Engineer: The target is eukaryotic translation initiation factor 4C: KPSGKGGKNRRRGKNENESEKRELVFKEDGQEYAQVIKMLGNGRLEAMCFDGVKRLCHIRGKLRKKVWINTSDIILVGLRDYQDNKADVILKYNADEARSLKAYGELPEHGEDHLSPGVQDQPG

The starting antibody Fv, numbered sequentially along each chain, is: VH: QVQLVQSGAEVKKPGSSVKVSCKASGGTDDSNAVIWVRQAPGQGLEWMGRIITQLGTTNYAQKFQGRVTITADKSTTTAYMELSSLRSEDTAVYYCARQTLSYDGRRHIDWGQGTLVTVSS VL: DIQMTQSPSTLSASVGDRVTITCRASQSVYSSLAWYQQKPGKAPKLLIYKASNLYSGVPSRFSGSGSGTEFTLTISSLQPDDFATYYCQQDYRYRFTFGQGTKLEIK

The predicted pose of the binder on its target:
């Protein structure tokens, strides 16, 4: 079947059954979280990294084929040792992942000094 | 060459608030972040918080959470730090700093001259 | 918030000495560690970022090393201009924190 086949729902893989989501990726040494400010075309974008540095980011062709990245998306980038104004896109987070990162305290909160119970620093 | 000019010294009573400004002059507002740091007399540096100006995103040190508010006004190239419920322990010099990128892609950080805030009865 | 602890708190040394200041983080900050120099009445000056990168205009006698939880700032041959207070700061977590400072004095 499908695909499980699909069947199992045959169209399984692409739907990603949100219940089988990939493991949340946290930043590591040499990486930074960022928000896309502007798409530049030709596999490039400008992002504001949460270390406070705006960077020109390159999207590898393999990743471009897998995902569509838009302005305001949250991404993970790999930093360069010698060019602090450039970076390479590692992955794009979906909305649920971005919310989880915020709940873990990995991302800044926008203008917020009062948080609703149940979502603060606690994964969902 | 961007100059960061902070508002003048202030004397405040306990329980009041202070709002210190930090204006970038002599250039365009191309800063990525504005950072606020203070230093009490004879003491070390304390990071208070920052704002990523284009996103409006703020982060505050745990010690100041709930008492500090950092904002930025792009039209006037001015950032502000407001500290409420002042106590004598808040007597300090308050510094702003602005982070930008240089032409060669290196980080550049400029500091304001500092603003003395004295909290006394 | 991540605590940063410097040692020593005060260091007495002579011109020409090699001096080392250490900084420990309460949890890993990887390489996201900066060093600042400050003289009385002045704003801090950035010396080192990302643990080991020399900031523009900083003399090559300054160097930084370390990763994870332990970092060092080294001045290979102390000059008169280097007597100041030095601070480490982590910038890995977005609630940044400074160490308590190390005052470097003339012996």
């Amino acid at each position: 079947k499908p695909s499980g086949k699909g069947g199992k729902n045959r169209r399984r893989g692409k739907n990603e059954n949100e219940s089988e989501k990939r493991e949340l990726v946290f930043k590591e040494d040499g990486q930074e979280y960022a928000q896309v400010i502007k798409m530049l075309g030709n596999g490039r974008l400008e992002a504001m990294c949460f270390d406070g540095v705006k960077r020109l980011c390159h999207i590898r062709g393999k990743l471009r084929k897998k995902v569509w990245i838009n302005t305001s998306d949250i991404i993970l980038v790999g930093l360069r040792d010698y060019q602090d104004n450039k970076a390479d896109v590692i992955l794009k987070y979906n909305a649920d992942e971005a919310r989880s990162l915020k709940a873990y305290g990995e991302l800044p909160e926008h203008g917020e000094d009062h948080l609703s119970p149940g979502v603060q620093d606690q994964p969902g | 060459q961007v100059q960061l000019v902070q508002s003048g010294a202030e004397v405040k009573k306990p329980g009041s608030s202070v709002k210190v400004s930090c204006k970038a002059s002599g250039g365009t507002d191309d800063s990525n972040a504005v950072i606020w740091v203070r230093q009490a007399p004879g003491q070390g540096l304390e990071w208070m918080g920052r704002i990523i100006t284009q996103l409006g995103t703020t982060n505050y040190a745990q010690k100041f959470q709930g008492r500090v508010t950092i904002t930025a006004d792009k039209s006037t190239t001015t950032a502000y730090m407001e500290l409420s419920s002042l106590r004598s322990e808040d007597t300090a010099v308050y510094y702003c700093a602005r982070q930008t990128l240089s032409y060669d892609g290196r980080r550049h950080i400029d500091w304001g001259q500092g603003t003395l805030v004295t909290v006394s009865s | 918030d991540i605590q940063m602890t410097q040692s020593p708190s005060t260091l007495s040394a002579s011109v020409g000495d090699r001096v080392t200041i250490t900084c420990r983080a309460s949890q890993s900050v990887y390489s996201s560690l900066a060093w600042y120099q400050q003289k009385p009445g002045k704003a801090p000056k950035l010396l080192i970022y990302k643990a080991s990168n020399l900031y523009s205009g900083v003399p090559s006698r300054f160097s930084g090393s370390g990763s994870g939880t332990e970092f060092t700032l080294t001045i290979s041959s102390l000059q008169p201009d280097d007597f100041a207070t030095y601070y480490c700061q982590q910038d890995y977590r977005y609630r940044f924190t400074f160490g308590q400072g190390t005052k470097l004095e003339i012996k």

How does it sit?

Analyst: Heavy-chain CDR-H2 covers the target's Met48, Phe50 and Pro108, while CDR-H3 lies by its Asp51 to Val53. Light-chain CDR-L3 reaches the target's Lys27, Glu32 and Glu106. Every effect comes from comparing computed complexes, so structures and outcomes alike are predictions, not measurements.

Engineer: What does heavy-chain T57L do in CDR-H2?

Analyst: It brings a predicted gain and is carried forward. Threonine packs only against the target's Pro108, while leucine also reaches Phe50, Glu109 and His110. A longer nonpolar side chain probably fills this patch better.

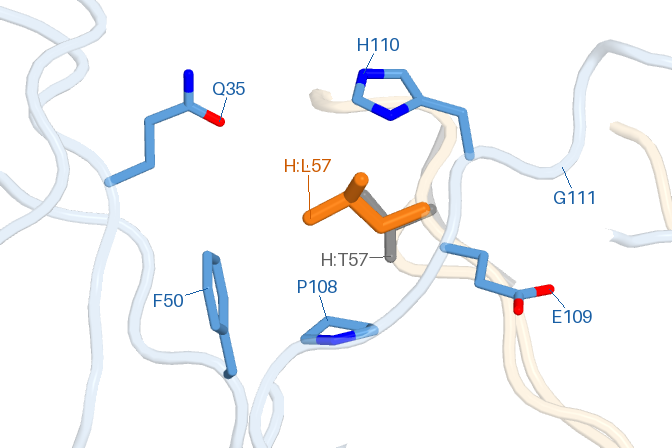
Heavy-chain T57L by target Phe50, Pro108 and His110, with the old side chain gray, the new orange and target residues blue. Each close-up shows one of several predicted models, with close polar atoms joined by dashes; the discussion ignores those that don't recur across predictions.

Engineer: And heavy-chain N59A, further along that loop?

Analyst: It is predicted to bind worse. Asparagine rests on the target's Pro108, which alanine only grazes. The pose moves, and backbone hydrogen bonds to the target's Glu109 and Gly111 disappear, which may explain the loss.

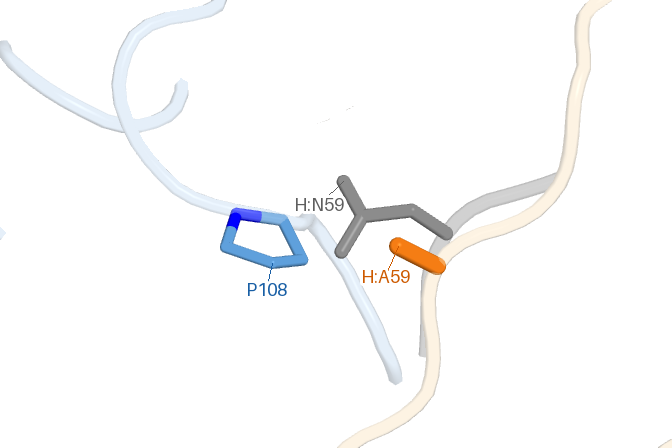
Heavy-chain N59A beside target Pro108.

Engineer: What about heavy-chain L101Q in CDR-H3 with light-chain F96Y in CDR-L3?

Analyst: The pair gives a predicted gain, and both swaps join the parent sequence. Leucine lies against the target's Val53 and Asp84; glutamine keeps Val53, and its amide hydrogen-bonds to the Lys54 backbone. The tyrosine brushes the target's Asp51, where phenylalanine has no lasting contact. Neither swap can take sole credit.

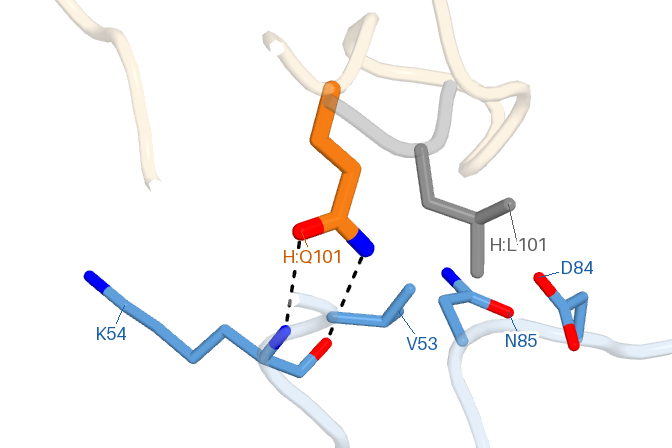
Heavy-chain L101Q among target Val53, Lys54, Asp84 and Asn85.

Engineer: How does heavy-chain V34S fare in CDR-H1?

Analyst: This design is predicted to bind better and becomes the parent sequence. Neither residue has a steady target contact, so the effect is probably indirect. The pose adjusts, and heavy-chain Thr58 regains a hydrogen bond to the target's Glu109 backbone.

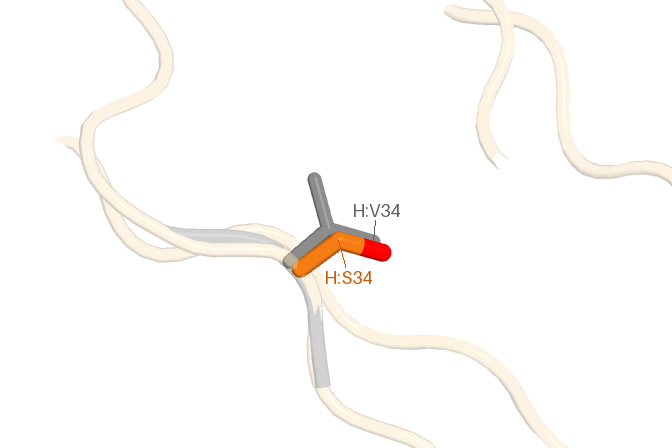
Heavy-chain V34S, with no target residue close enough to draw.

Engineer: Suppose heavy-chain Q54N and L55H come together in CDR-H2?

Analyst: A large predicted loss follows. In the parent sequence, the glutamine skims the target's Ile37, Met48 and Lys54, and the leucine packs against its Gln35 and Met48. The variant has no reliable modelled placement, so contacts cannot explain the result.

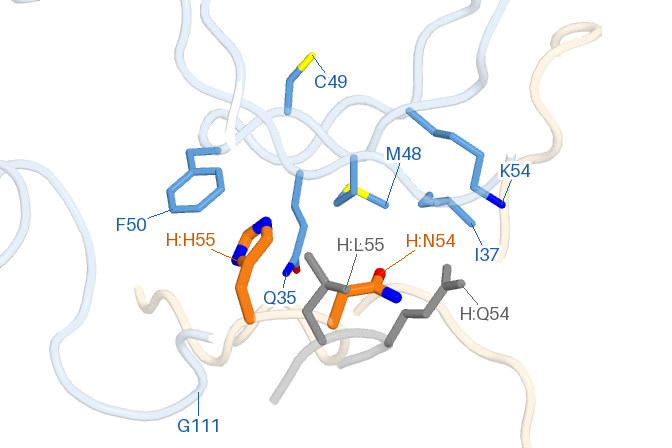
Heavy-chain Q54N and L55H near target Gln35, Ile37, Met48 and Lys54.

Engineer: What happens with heavy-chain L55N and G56F?

Analyst: They are predicted to bind far worse. Asparagine trades leucine's packing for a hydrogen bond to the target's Gln35. Phenylalanine keeps glycine's backbone bond to the target's Gly111 and leans on Glu112 and Asp113. The pose changes; lost nonpolar packing or added bulk could be responsible.

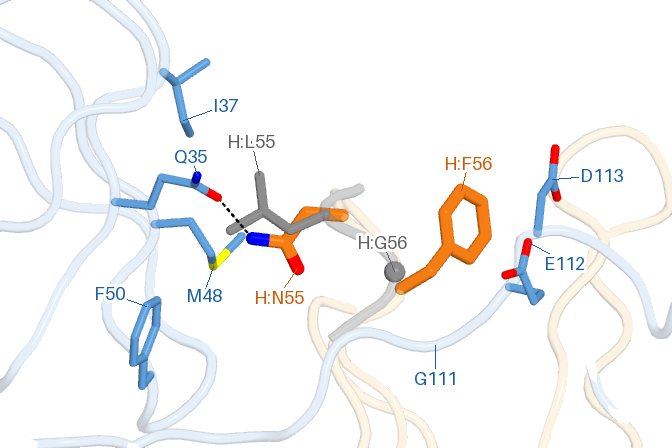
Heavy-chain L55N and G56F near target Gln35, Met48 and Gly111 to Asp113.

Engineer: And light-chain Y30H in CDR-L1 with Y94A in CDR-L3?

Analyst: The predicted loss is large. Histidine preserves the contact with the target's Asp29. Light-chain Tyr94 hydrogen-bonds to the target's Lys27 and Glu32 and packs against Glu32, Tyr33, Phe50, Glu106 and Pro108. Alanine keeps none of this, making it the likelier cause.

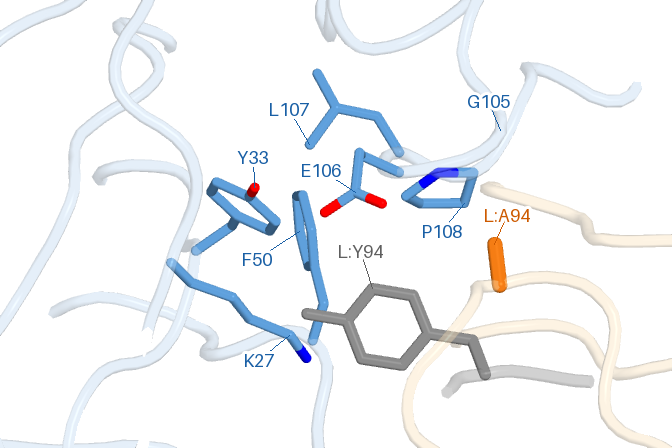
Light-chain Y94A near target Lys27, Tyr33, Phe50 and Pro108.

Engineer: What comes of light-chain Y30I with R93P?

Analyst: That trial is predicted to bind worse. Isoleucine still meets the target's Asp29, but proline only rests against its Glu106, where arginine forms a salt bridge. The bridge from light-chain Lys50 to target Asp84 also goes. New hydrogen bonds elsewhere apparently do not compensate.

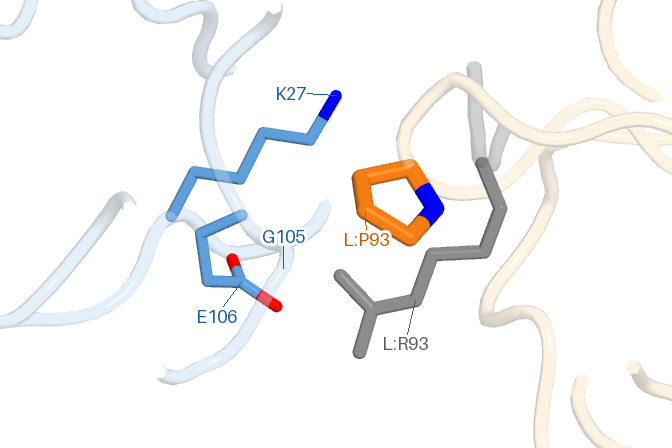
Light-chain R93P near target Lys27 and Glu106.

Engineer: How about heavy-chain R50E in CDR-H2?

Analyst: Predicted binding is far worse. Arginine hydrogen-bonds to the target's Phe50 backbone, whereas glutamate finds no stable partner. It cannot donate that bond, and the target's nearby Asp51 may repel it. The binder shifts, and light-chain Tyr94 loses both hydrogen bonds.

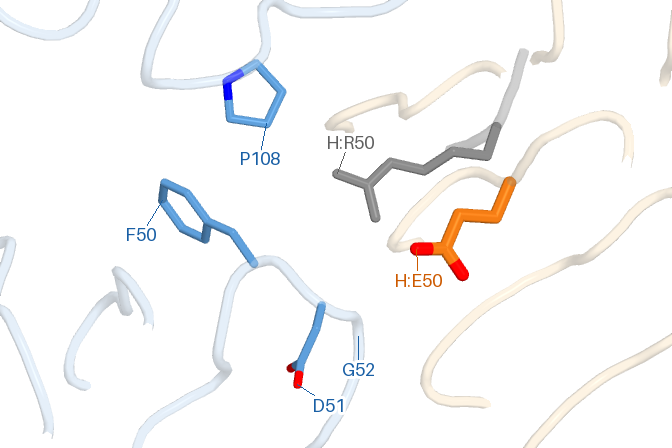
Heavy-chain R50E by target Phe50, Asp51 and Gly52.

Engineer: And heavy-chain L55Q with G105M, the latter in CDR-H3?

Analyst: Together they bring a large predicted loss. Glutamine keeps the target's Met48 and gains a backbone bond to His110, but drops leucine's Gln35 contact. Methionine loses glycine's faint touch on the target's Asp84 and Asn85. The altered pose sheds bonds to the target's Phe50 and Gly52, though either swap could be the cause.

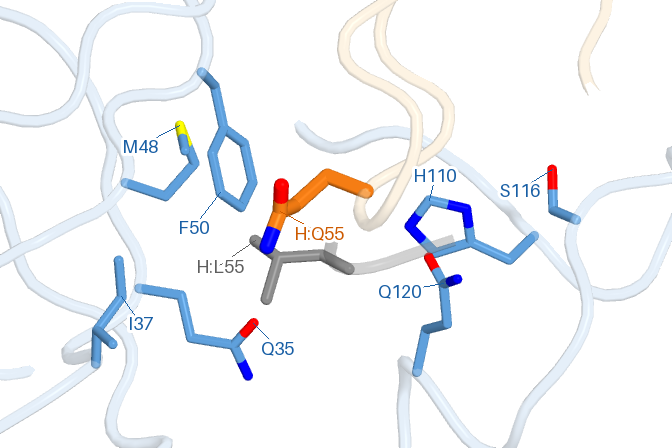
Heavy-chain L55Q near target Gln35, Met48 and His110.

Engineer: What of heavy-chain Y103G in CDR-H3 with light-chain Y94K?

Analyst: This pair is predicted to bind far worse. Heavy-chain Tyr103 hardly reaches the target's Asn85, while light-chain Tyr94 is extensively engaged. Neither replacement holds a contact, and the pose moves. Charged lysine probably suits the nonpolar patch poorly, although glycine may also loosen CDR-H3.

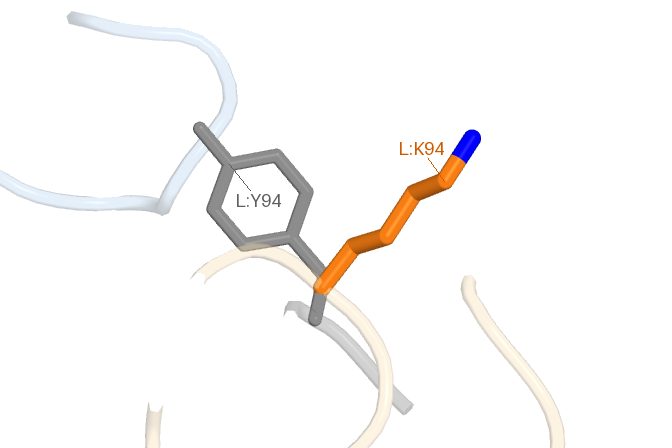
Light-chain Y94K, with the old binder laid onto the new pose and no target residue close enough to draw.

Engineer: What does light-chain Y94I do alone?

Analyst: Predicted binding is about unchanged, and the parent sequence stays. Isoleucine gives up tyrosine's hydrogen bonds but, in a shifted pose, packs along the target's Gly105 to Pro108. Nonpolar packing can apparently substitute for those bonds.

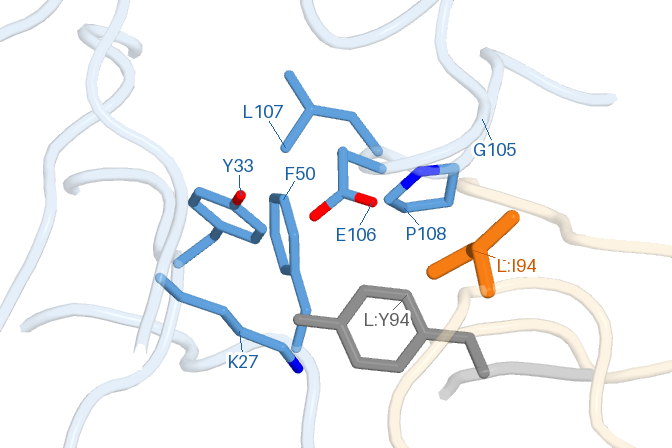
Light-chain Y94I near target Phe50 and Gly105 to Pro108.

Engineer: And heavy-chain L57V with D104E, the latter in CDR-H3?

Analyst: The result is a predicted loss. Aspartate and glutamate both just brush the target's Asn85. Valine keeps the target's Pro108 and His110 but, like the original threonine, misses Phe50. That suggests leucine's reach matters, though this trial does not isolate it.

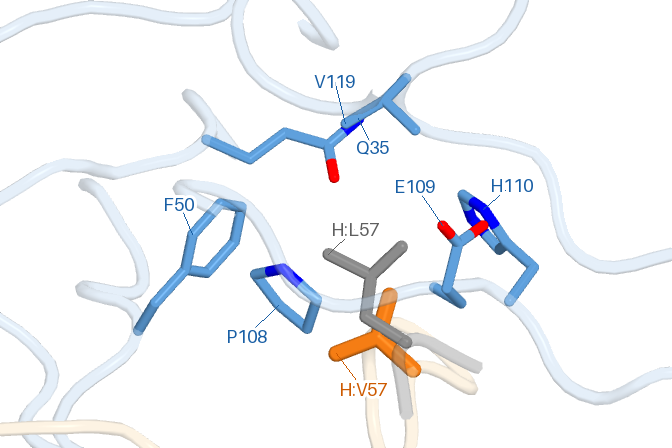
Heavy-chain L57V near target Phe50, Pro108, Glu109 and His110.

Engineer: How does heavy-chain N32Y fare in CDR-H1?

Analyst: It gives a large predicted loss. Asparagine nestles against the target's Met48 and Gly52, hydrogen-bonding to the Gly52 backbone. Tyrosine, perhaps too bulky, makes no lasting contact. The binder moves, and heavy-chain Gln99 and Gln101 lose bonds to the target's Gly52 and Lys54.

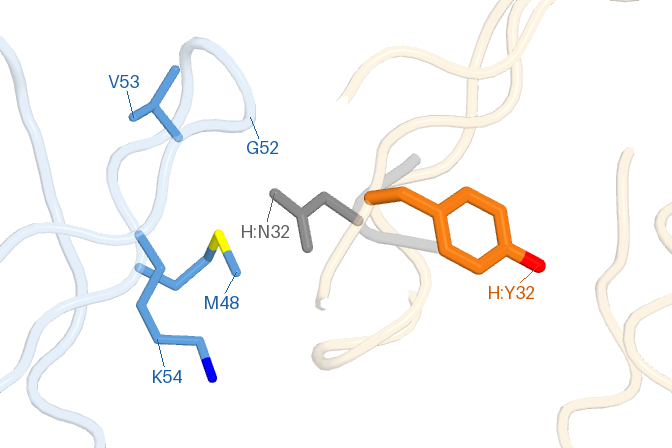
Heavy-chain N32Y by target Met48 and Gly52 to Lys54.

Engineer: What about light-chain Y94H?

Analyst: It is predicted to bind worse. In a shifted pose, histidine packs against the target's Phe50 and Glu106 to Pro108 and bonds to the Glu106 backbone, but loses Lys27 and Glu32. Isoleucine loses those too without penalty, so histidine's greater polarity may be the difference.

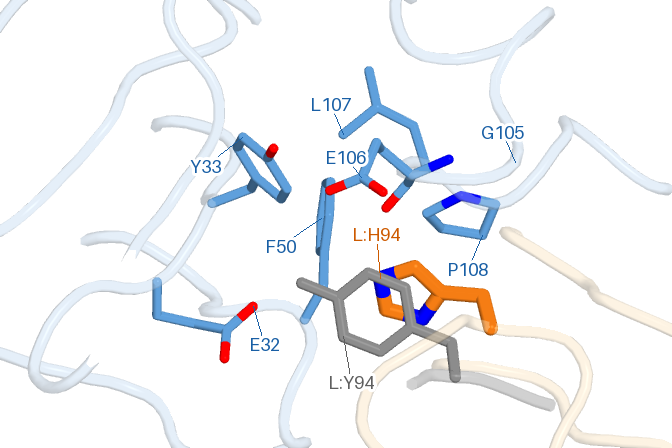
Light-chain Y94H near target Glu32, Phe50 and Glu106 to Pro108.

Engineer: And heavy-chain N59S with D104N?

Analyst: There is no clear predicted change, so neither is kept. The new asparagine skims the target's Asn85, as aspartate does. Serine only grazes the target's Pro108, like alanine, so losing that packing seems insufficient to explain alanine's result. A polar group may help here.

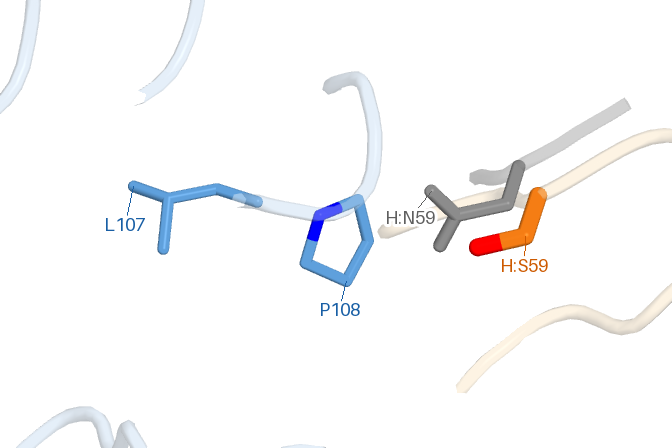
Heavy-chain N59S beside target Leu107 and Pro108.

Engineer: Which design comes out best?

Analyst: The one carrying heavy-chain V34S, T57L and L101Q with light-chain F96Y. It has a confidently modelled interface and is predicted to bind far better than the start: VH: QVQLVQSGAEVKKPGSSVKVSCKASGGTDDSNASIWVRQAPGQGLEWMGRIITQLGLTNYAQKFQGRVTITADKSTTTAYMELSSLRSEDTAVYYCARQTQSYDGRRHIDWGQGTLVTVSS VL: DIQMTQSPSTLSASVGDRVTITCRASQSVYSSLAWYQQKPGKAPKLLIYKASNLYSGVPSRFSGSGSGTEFTLTISSLQPDDFATYYCQQDYRYRYTFGQGTKLEIK

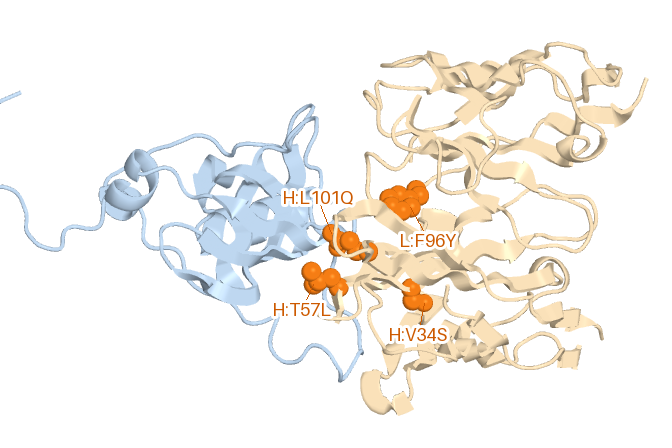
The final complex, target pale blue and binder pale orange, with changed side chains as orange spheres.

Engineer: So what does this target want from a binder?

Analyst: The predictions favor nonpolar cover over the target's Met48, Phe50 and Pro108, from heavy-chain Leu57, probably heavy-chain Leu55, and tyrosine or isoleucine at light-chain 94. They favor hydrogen-bond donors facing the target's backbone from Phe50 to Lys54: heavy-chain Asn32, Arg50 and, less directly tested, Gln99 and Gln101. Heavy-chain Ser34 helps, apparently indirectly, and light-chain Arg93 supplies a positive charge for the target's Glu106.

They argue against a bulky ring at heavy-chain 32, an acid at heavy-chain 50, alanine at heavy-chain 59 and histidine at light-chain 94. On evidence from paired swaps only, they also disfavor polar residues at heavy-chain 55 and alanine or lysine at light-chain 94.